# Fitting a minibinder to a DUF5655 domain

A tryptophan on a β-strand marks the binding site on this DUF5655 domain-containing protein from Nocardioides. All structures and effects on binding here are estimates from structure prediction, not measurements.

Target: MTGSVDEFFDGDPTARQIHDRLVGEFTAVEGVVVHVSRSQVAYRLGRTFAIEWRPGRYLRSEVPLVLSLPLRQRLESTRFKQVVQVARGTWMHHLELRSAAEVDDEVRRWIRLARGQAQEPRT

Starting binder, 91 residues: MTKVEKLAAVAVSIIEEGFDNEDEAKKTREELEAIVGKEIVDKMINDAIDADDYLTEEVKAKFKGNYEAFIVASPMPFLNGLGKVIQELAQ

A model of the two together, with the target as the first chain:
């Protein structure tokens, strides 16, 4: 079942506040396609460049939102909970976000990097 | 396509689409089993459940009895588990 972004965040006002700080950066350019599933919200421009998911749906997790960013390279930052290579040229960076204040210029820069890479020619 | 390339294509599909229900999770699990076998996929999922620090031990035990529920609830931990298998095979 594909639902809406509003339904994905229903019942979690903290995750929604964080999402509201992120969404302007996700959709700062024209042509971004949003794909909503029960498990995640994905943002695509050519390729998927950002994924939001909520670890606490089955559990009382204290982390309201995780932002996952596929990038061509591994970034060095202690802010990432985990970085995993899932394909040649694809490194998934998982960023836990606990408040809207954590959506700062560094996070916006990472989103812009991922979005720019999603538009690059395939290697 | 090599096994690594087939697994990477499944990883891309997870990134792109996520999961709406347990039937979709089952289809993805069966696709992975066709590539690398049930023994490897079972270990992958059990390890991903064990490594998932968002879950209590009680919930981990329930998910070990129902992989599809885990996959729908925790798509990125599942993807991370797949990524580890891809890395091991690529060595």
């Amino acid at each position: 079942m594909t639902g809406s972004v509003d339904e994905f965040f229903d019942g979690d006002p903290t995750a929604r506040q964080i999402h509201d700080r992120l969404v302007g950066e996700f959709t700062a350019v024209e042509g971004v396609v949003v794909h909503v599933s029960r498990s995640q919200v994905a943002y695509r421009l050519g390729r998927t460049f950002a994924i939001e998911w909520r670890p606490g749906r089955y559990l009382r997790s204290e982390v309201p939102l995780v932002l996952s960013l596929p990038l061509r390279q591994r970034l060095e930052s202690t802010r990432f909970k985990q970085v995993v290579q899932v394909a040649r040229g694809t490194w998934m960076h998982h960023l836990e976000l606990r408040s809207a204040a954590e959506v700062d210029d560094e996070v916006r820069r990472w989103i812009r990097l991922a979005r720019g890479q999603a538009q690059e020619p395939r290697t | 396509m090599t096994k690594v390339e087939k697994l990477a294509a499944v990883a891309v599909s997870i990134i792109e689409e996520g999961f709406d229900n347990e039937d979709e999770a089952k289809k993805t699990r069966e696709e992975l089993e066709a590539i690398v076998g049930k023994e490897i996929v079972d270990k992958m999922i059990n390890d991903a459940i064990d490594a998932d620090d968002y879950l209590t031990e009680e919930v981990k035990a329930k998910f070990k009895g129902n992989y599809e529920a885990f996959i729908v609830a925790s798509p990125m931990p599942f993807l991370n588990g797949l990524g580890k298998v891809i890395q091991e095979l690529a060595q």

Each candidate makes one swap in the template, the best binder so far. Unless stated otherwise, swapped residues are the binder's and their partners the target's.

## A73G

Problem: Does A73G, in helix 5, compromise predicted recognition of the target?

Solution: No, recognition is about the same. Ala73 rests against Tyr58, which glycine only grazes, so that methyl contact seems dispensable. The template stays.

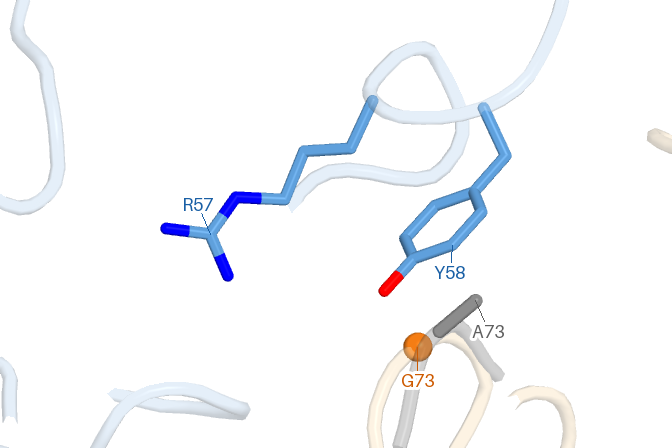
A73G beside target Arg57 and Tyr58, with the old side chain gray, the new one orange and target residues blue. These views use one predicted model apiece and draw its polar contacts as dashes; only those that persist from model to model count as bonds in the text.

## L79R

Problem: Is L79R, in helix 6, worth pursuing for binding?

Solution: No, it is predicted to bind far worse. Leu79 packs against Val86 and Met92, whereas arginine merely brushes them, Gln40 and Ile51. This largely nonpolar patch probably cannot compensate for burying a charge.

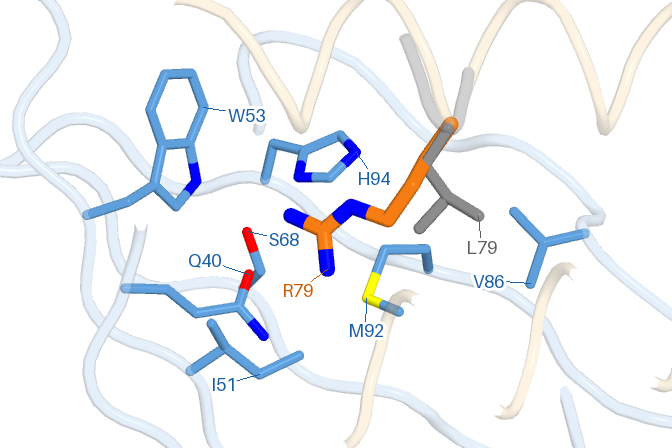
L79R with target Gln40, Ile51, Val86 and Met92.

## L79I

Problem: Does L79I enhance binding?

Solution: No, predicted binding is essentially unaltered. Isoleucine keeps only a light touch on Val86, suggesting that nonpolar character matters more here than exact fit. Leucine stays.

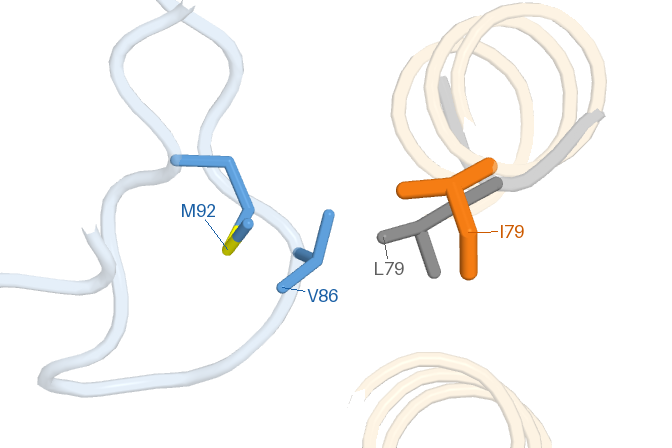
L79I with target Val86 and Met92.

## E16V

Problem: Does E16V, in helix 1, compromise recognition?

Solution: Yes, modelled recognition suffers. Glu16 forms a salt bridge with Arg44 and hydrogen bonds to Thr48. Valine can do neither and only skims His35, Ala42 and Thr48. The Thr48 bonds also vanish harmlessly with L79I, so their loss alone is an unlikely explanation.

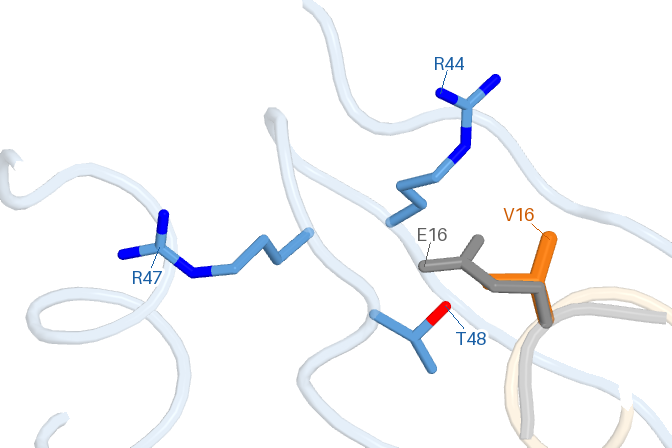
E16V with target Arg44, Arg47 and Thr48.

## A11Q

Problem: Is A11Q, in helix 1, worth pursuing?

Solution: No, it is expected to bind worse. Glutamine retains alanine's contact with Val86 and adds a hydrogen bond to its backbone, but binder Ile15 loses target Ile51. The longer side chain may shift the helix; an extra hydrogen bond guarantees nothing.

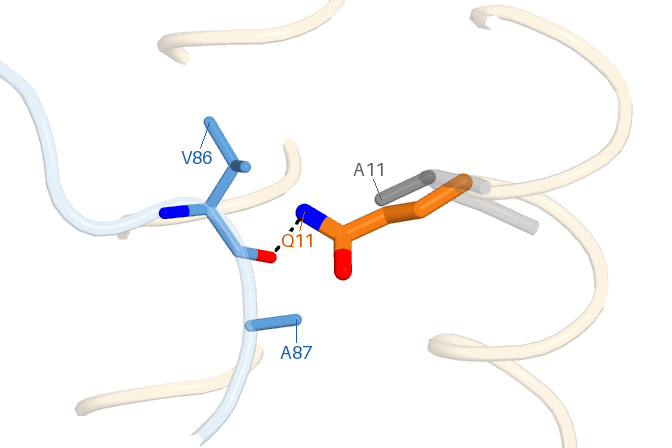
A11Q with target Val86 and Ala87.

## G83M

Problem: Does G83M, in helix 6, enhance binding?

Solution: No, it sharply reduces predicted binding. Gly83 lies lightly over the strand from Val84 to Val86. Methionine packs against both valines, but binder Leu79 loses target Met92 and binder Gln87 loses its bond to target Gln85. The bulk probably wedges helix and strand apart.

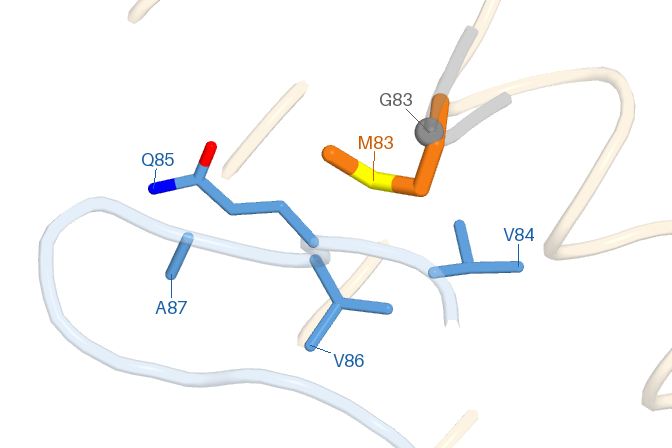
G83M with target Val84, Gln85, Val86 and Ala87.

## I86L

Problem: Does I86L, in helix 6, compromise recognition?

Solution: No, computed recognition hardly changes. Isoleucine just reaches target Val86, and leucine grazes it and Ala87. Such marginal contact presumably cannot distinguish the isomers. The starting design remains the template.

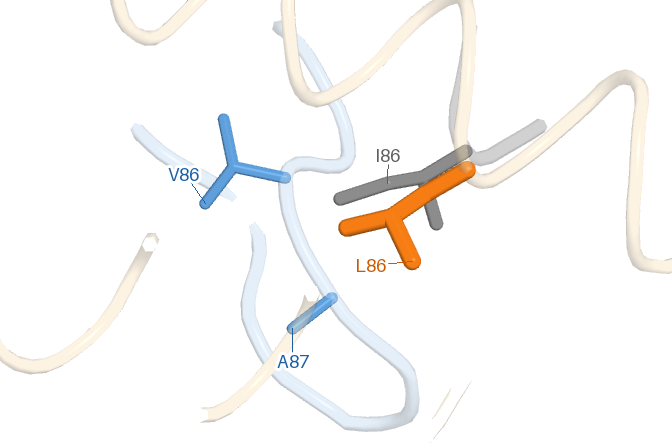
I86L with target Val86 and Ala87.

## E17R

Problem: Is E17R, in helix 1, worth pursuing?

Solution: Yes, it is predicted to bind better and becomes the template. Residue 17 keeps its backbone hydrogen bond to His35 and gains another to Ser37, although binder Glu16 loses its bonds to target Thr48. No new salt bridge appears, so arginine may help by positioning the main chain.

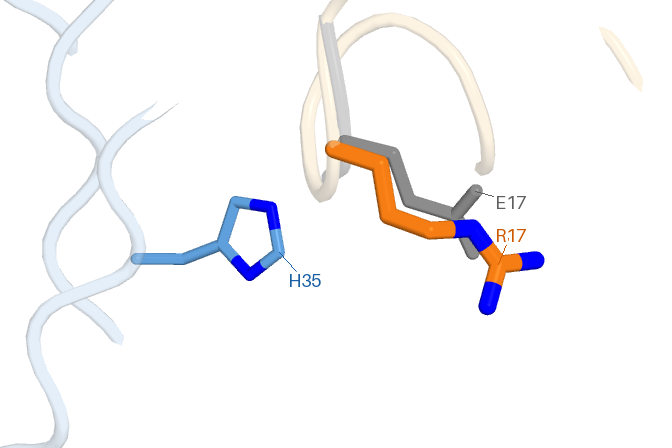
E17R with target His35.

## P77L

Problem: Does P77L, in helix 6, enhance binding?

Solution: No, it reduces modelled binding. Both residues contact Trp53, but the cost seems to arise elsewhere. Binder Phe19 loses its main-chain pairing with target Arg38 and Ser39, and binder Arg17 loses its bond to target Ser37.

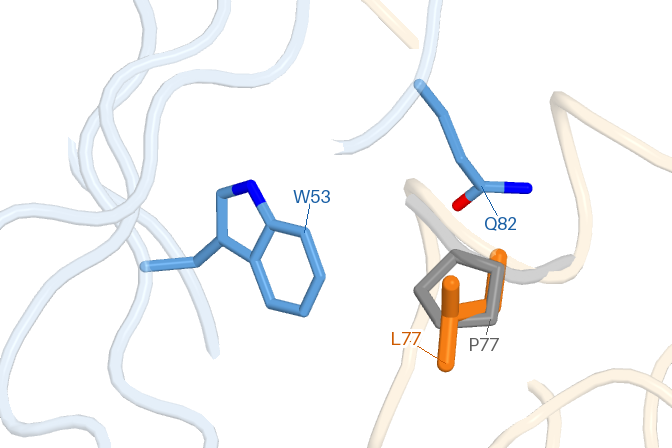
P77L with target Trp53 and Gln82.

## M76A

Problem: Does M76A, in helix 6, compromise recognition?

Solution: Yes, predicted recognition is severely compromised. Met76 spans Trp53, Ser68 and His94, while alanine reaches only Trp53. The shorter side chain probably leaves a cavity.

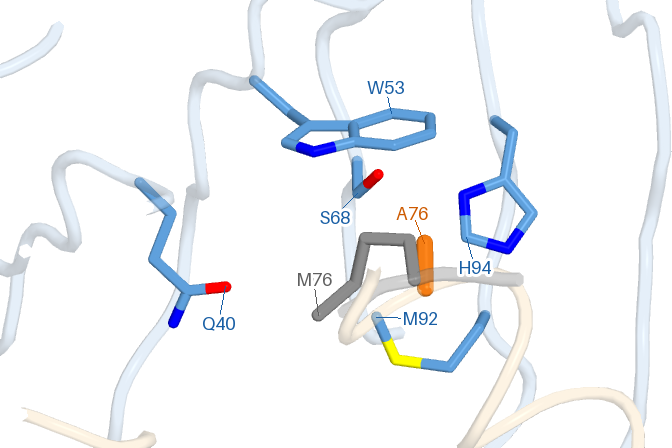
M76A with target Trp53, Ser68 and His94.

## Y54E

Problem: Is Y54E, in a loop, worth pursuing?

Solution: No, it is expected to bind worse. Tyr54 nestles among Trp53, Pro55, Ser61, Val63 and Glu96, hydrogen bonding to the last. Glutamate trades all this for a bond to the Glu62 backbone, and its charge probably suits the acidic neighbors poorly.

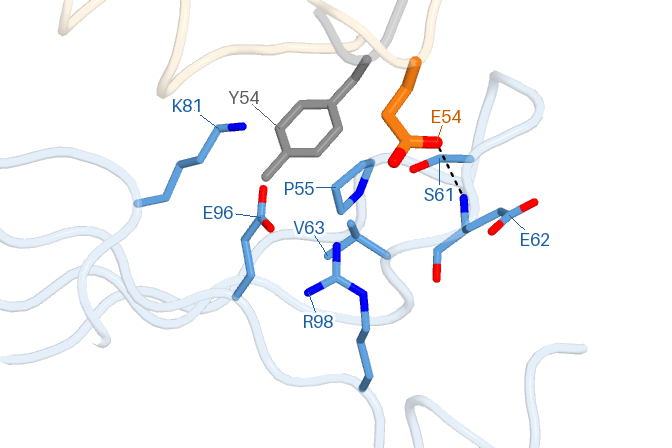
Y54E with target Pro55, Ser61, Glu62, Val63 and Glu96.

## R17H

Problem: Does R17H, in helix 1, enhance binding?

Solution: No, it reduces predicted binding. The backbone bond to Ser37 survives, but the one to His35 goes. Of the three residues tried here, only arginine supports both, which may explain its advantage.

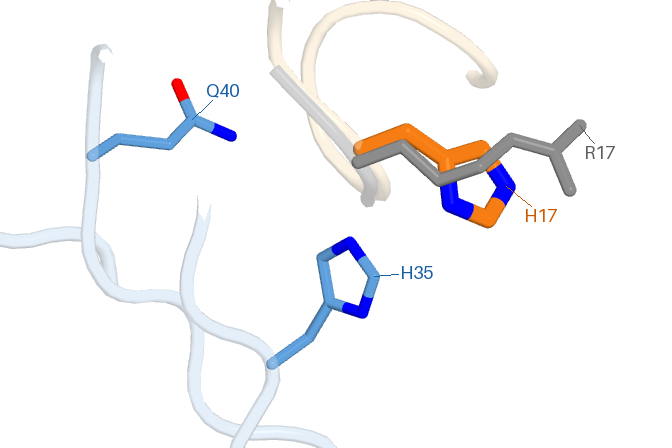
R17H with target His35 and Gln40.

## I15Y

Problem: Does I15Y, in helix 1, compromise recognition?

Solution: No, modelled recognition improves, and this candidate becomes the template. Tyrosine preserves isoleucine's backbone bond to Gln40 and its packing against Thr48, Ile51 and Met92, and also reaches Pro70. The ring probably fills spare room, outweighing the lost main-chain bond between binder Phe19 and target Arg38.

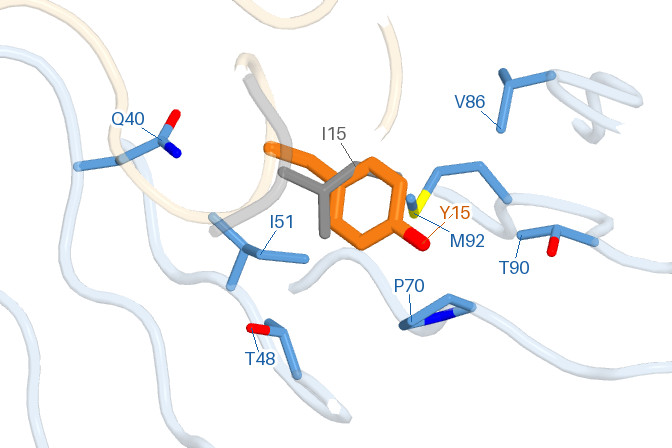
I15Y with target Gln40, Thr48, Ile51, Pro70 and Met92.

## A8K

Problem: Is A8K, in helix 1, worth pursuing?

Solution: No, it is predicted to bind far worse. Like alanine, lysine touches Ala87, but it brings a positive charge close to Arg88. Repulsion is the likely cause, and binder Tyr15 also loses target Pro70.

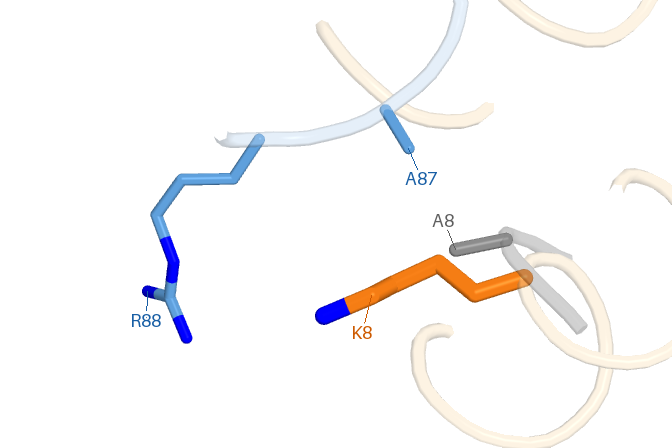
A8K with target Ala87 and Arg88.

## M76Y

Problem: Does M76Y, in helix 6, enhance binding?

Solution: No, computed binding drops steeply. Tyrosine keeps methionine's contacts with Trp53 and His94 and adds Val66, but binder Pro77 comes away from target Trp53. Since alanine also fares badly, this pocket seems to need a flexible side chain of intermediate size.

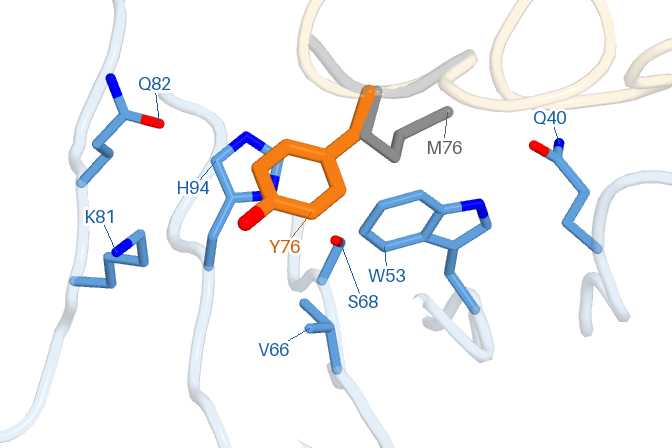
M76Y with target Trp53, Val66 and His94.

## P75A

Problem: Does P75A, in helix 6, compromise recognition?

Solution: No, predicted recognition improves, and the swap joins the template. Proline presses on Ser39, whereas alanine only skims Ser39 and Gln40. Binder Phe19 regains its main-chain bond with target Arg38, so removing the ring may give these loops room to pair.

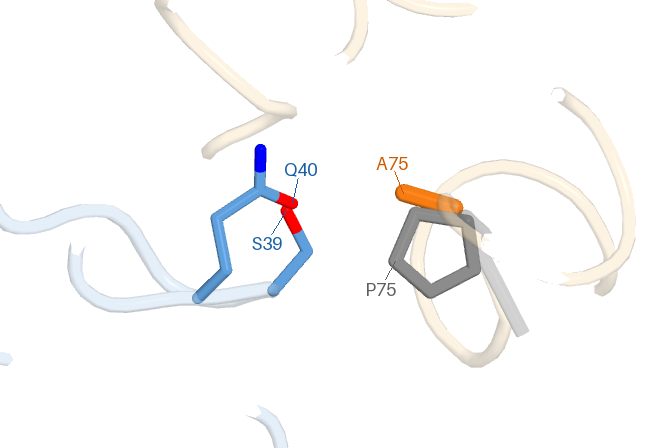
P75A with target Ser39 and Gln40.

## E16Y

Problem: Is E16Y, in helix 1, worth pursuing?

Solution: No, it is expected to bind far worse. Glu16 now simply leans on Thr48, and with tyrosine the binder cannot be placed reliably. Crowding is plausible, but there are no trustworthy contacts to confirm it.

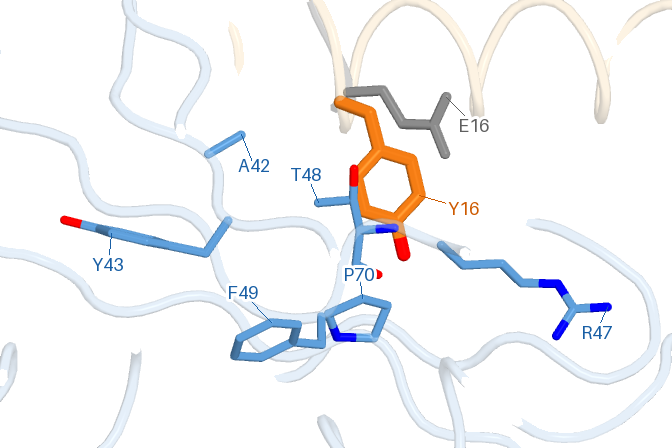
E16Y laid onto the template's pose, with target Ala42, Arg47, Thr48 and Phe49.

## P77E

Problem: Does P77E, in helix 6, enhance binding?

Solution: No, modelled binding is about level. Glutamate keeps the Trp53 contact, and binder Tyr54 gains a hydrogen bond to target Lys81. Proline is evidently not essential, though the local contacts do not explain why glutamate is tolerated when leucine is not. The template stays.

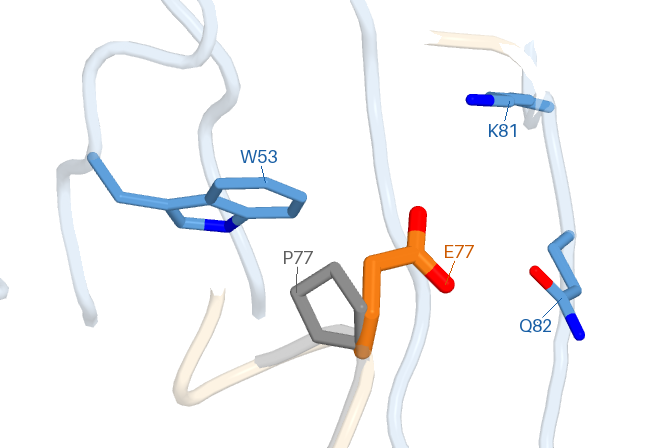
P77E with target Trp53, Lys81 and Gln82.

## I86Q

Problem: Does I86Q, in helix 6, compromise recognition?

Solution: No, predicted recognition is largely unaffected. Isoleucine now packs against target Val86, and glutamine replaces that contact with a hydrogen bond to the valine's backbone. The position seems to accept either chemistry, and isoleucine stays.

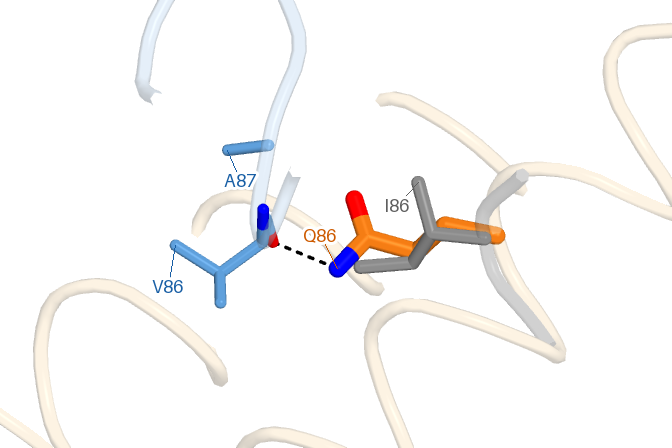
I86Q with target Val86 and Ala87.

## The resulting binder

The best design carries E17R, I15Y and P75A. It is predicted to bind far better than the starting design, with a confidently modelled interface.

Final binder: MTKVEKLAAVAVSIYERGFDNEDEAKKTREELEAIVGKEIVDKMINDAIDADDYLTEEVKAKFKGNYEAFIVASAMPFLNGLGKVIQELAQ

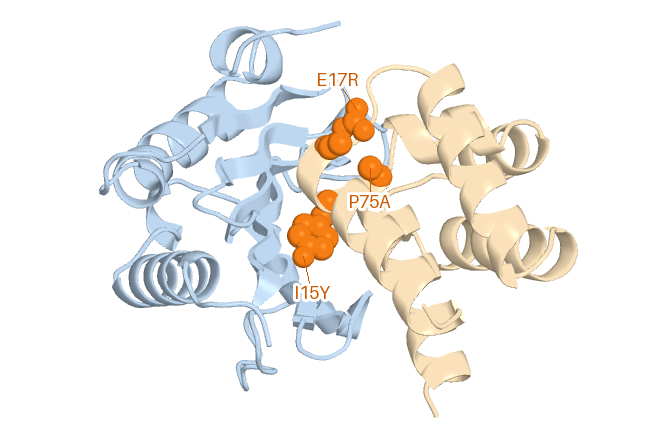
The final complex, with the target pale blue, the binder pale orange and the side chains changed from the start as orange spheres.

## What this target wants

The predictions favor a binder whose first helix and following loop make backbone hydrogen bonds to target His35 and Ser37 through Gln40. Arginine at binder position 17 and alanine at 75 appear to support that network.

They also favor well-fitted side chains at four binder positions: tyrosine at 15 reaching Pro70, tyrosine at 54 beside Trp53 and Glu96, methionine at 76 against Trp53, and leucine or isoleucine at 79 near Val86. Binder Asp53 and Asn80 contribute polar contacts, to target Lys81 and to Gln82 and His94 respectively, but neither is tested.

Binder positions 8, 11 and 83, facing the target's Val84 to Ala87 strand, are best kept small, and glutamate fares best at 16. Positions 73 and 86 tolerate the swaps tried. The predictions disfavor positive charge near target Arg88 or at binder position 79, glutamate at 54, leucine at 77, and either shrinking or enlarging Met76.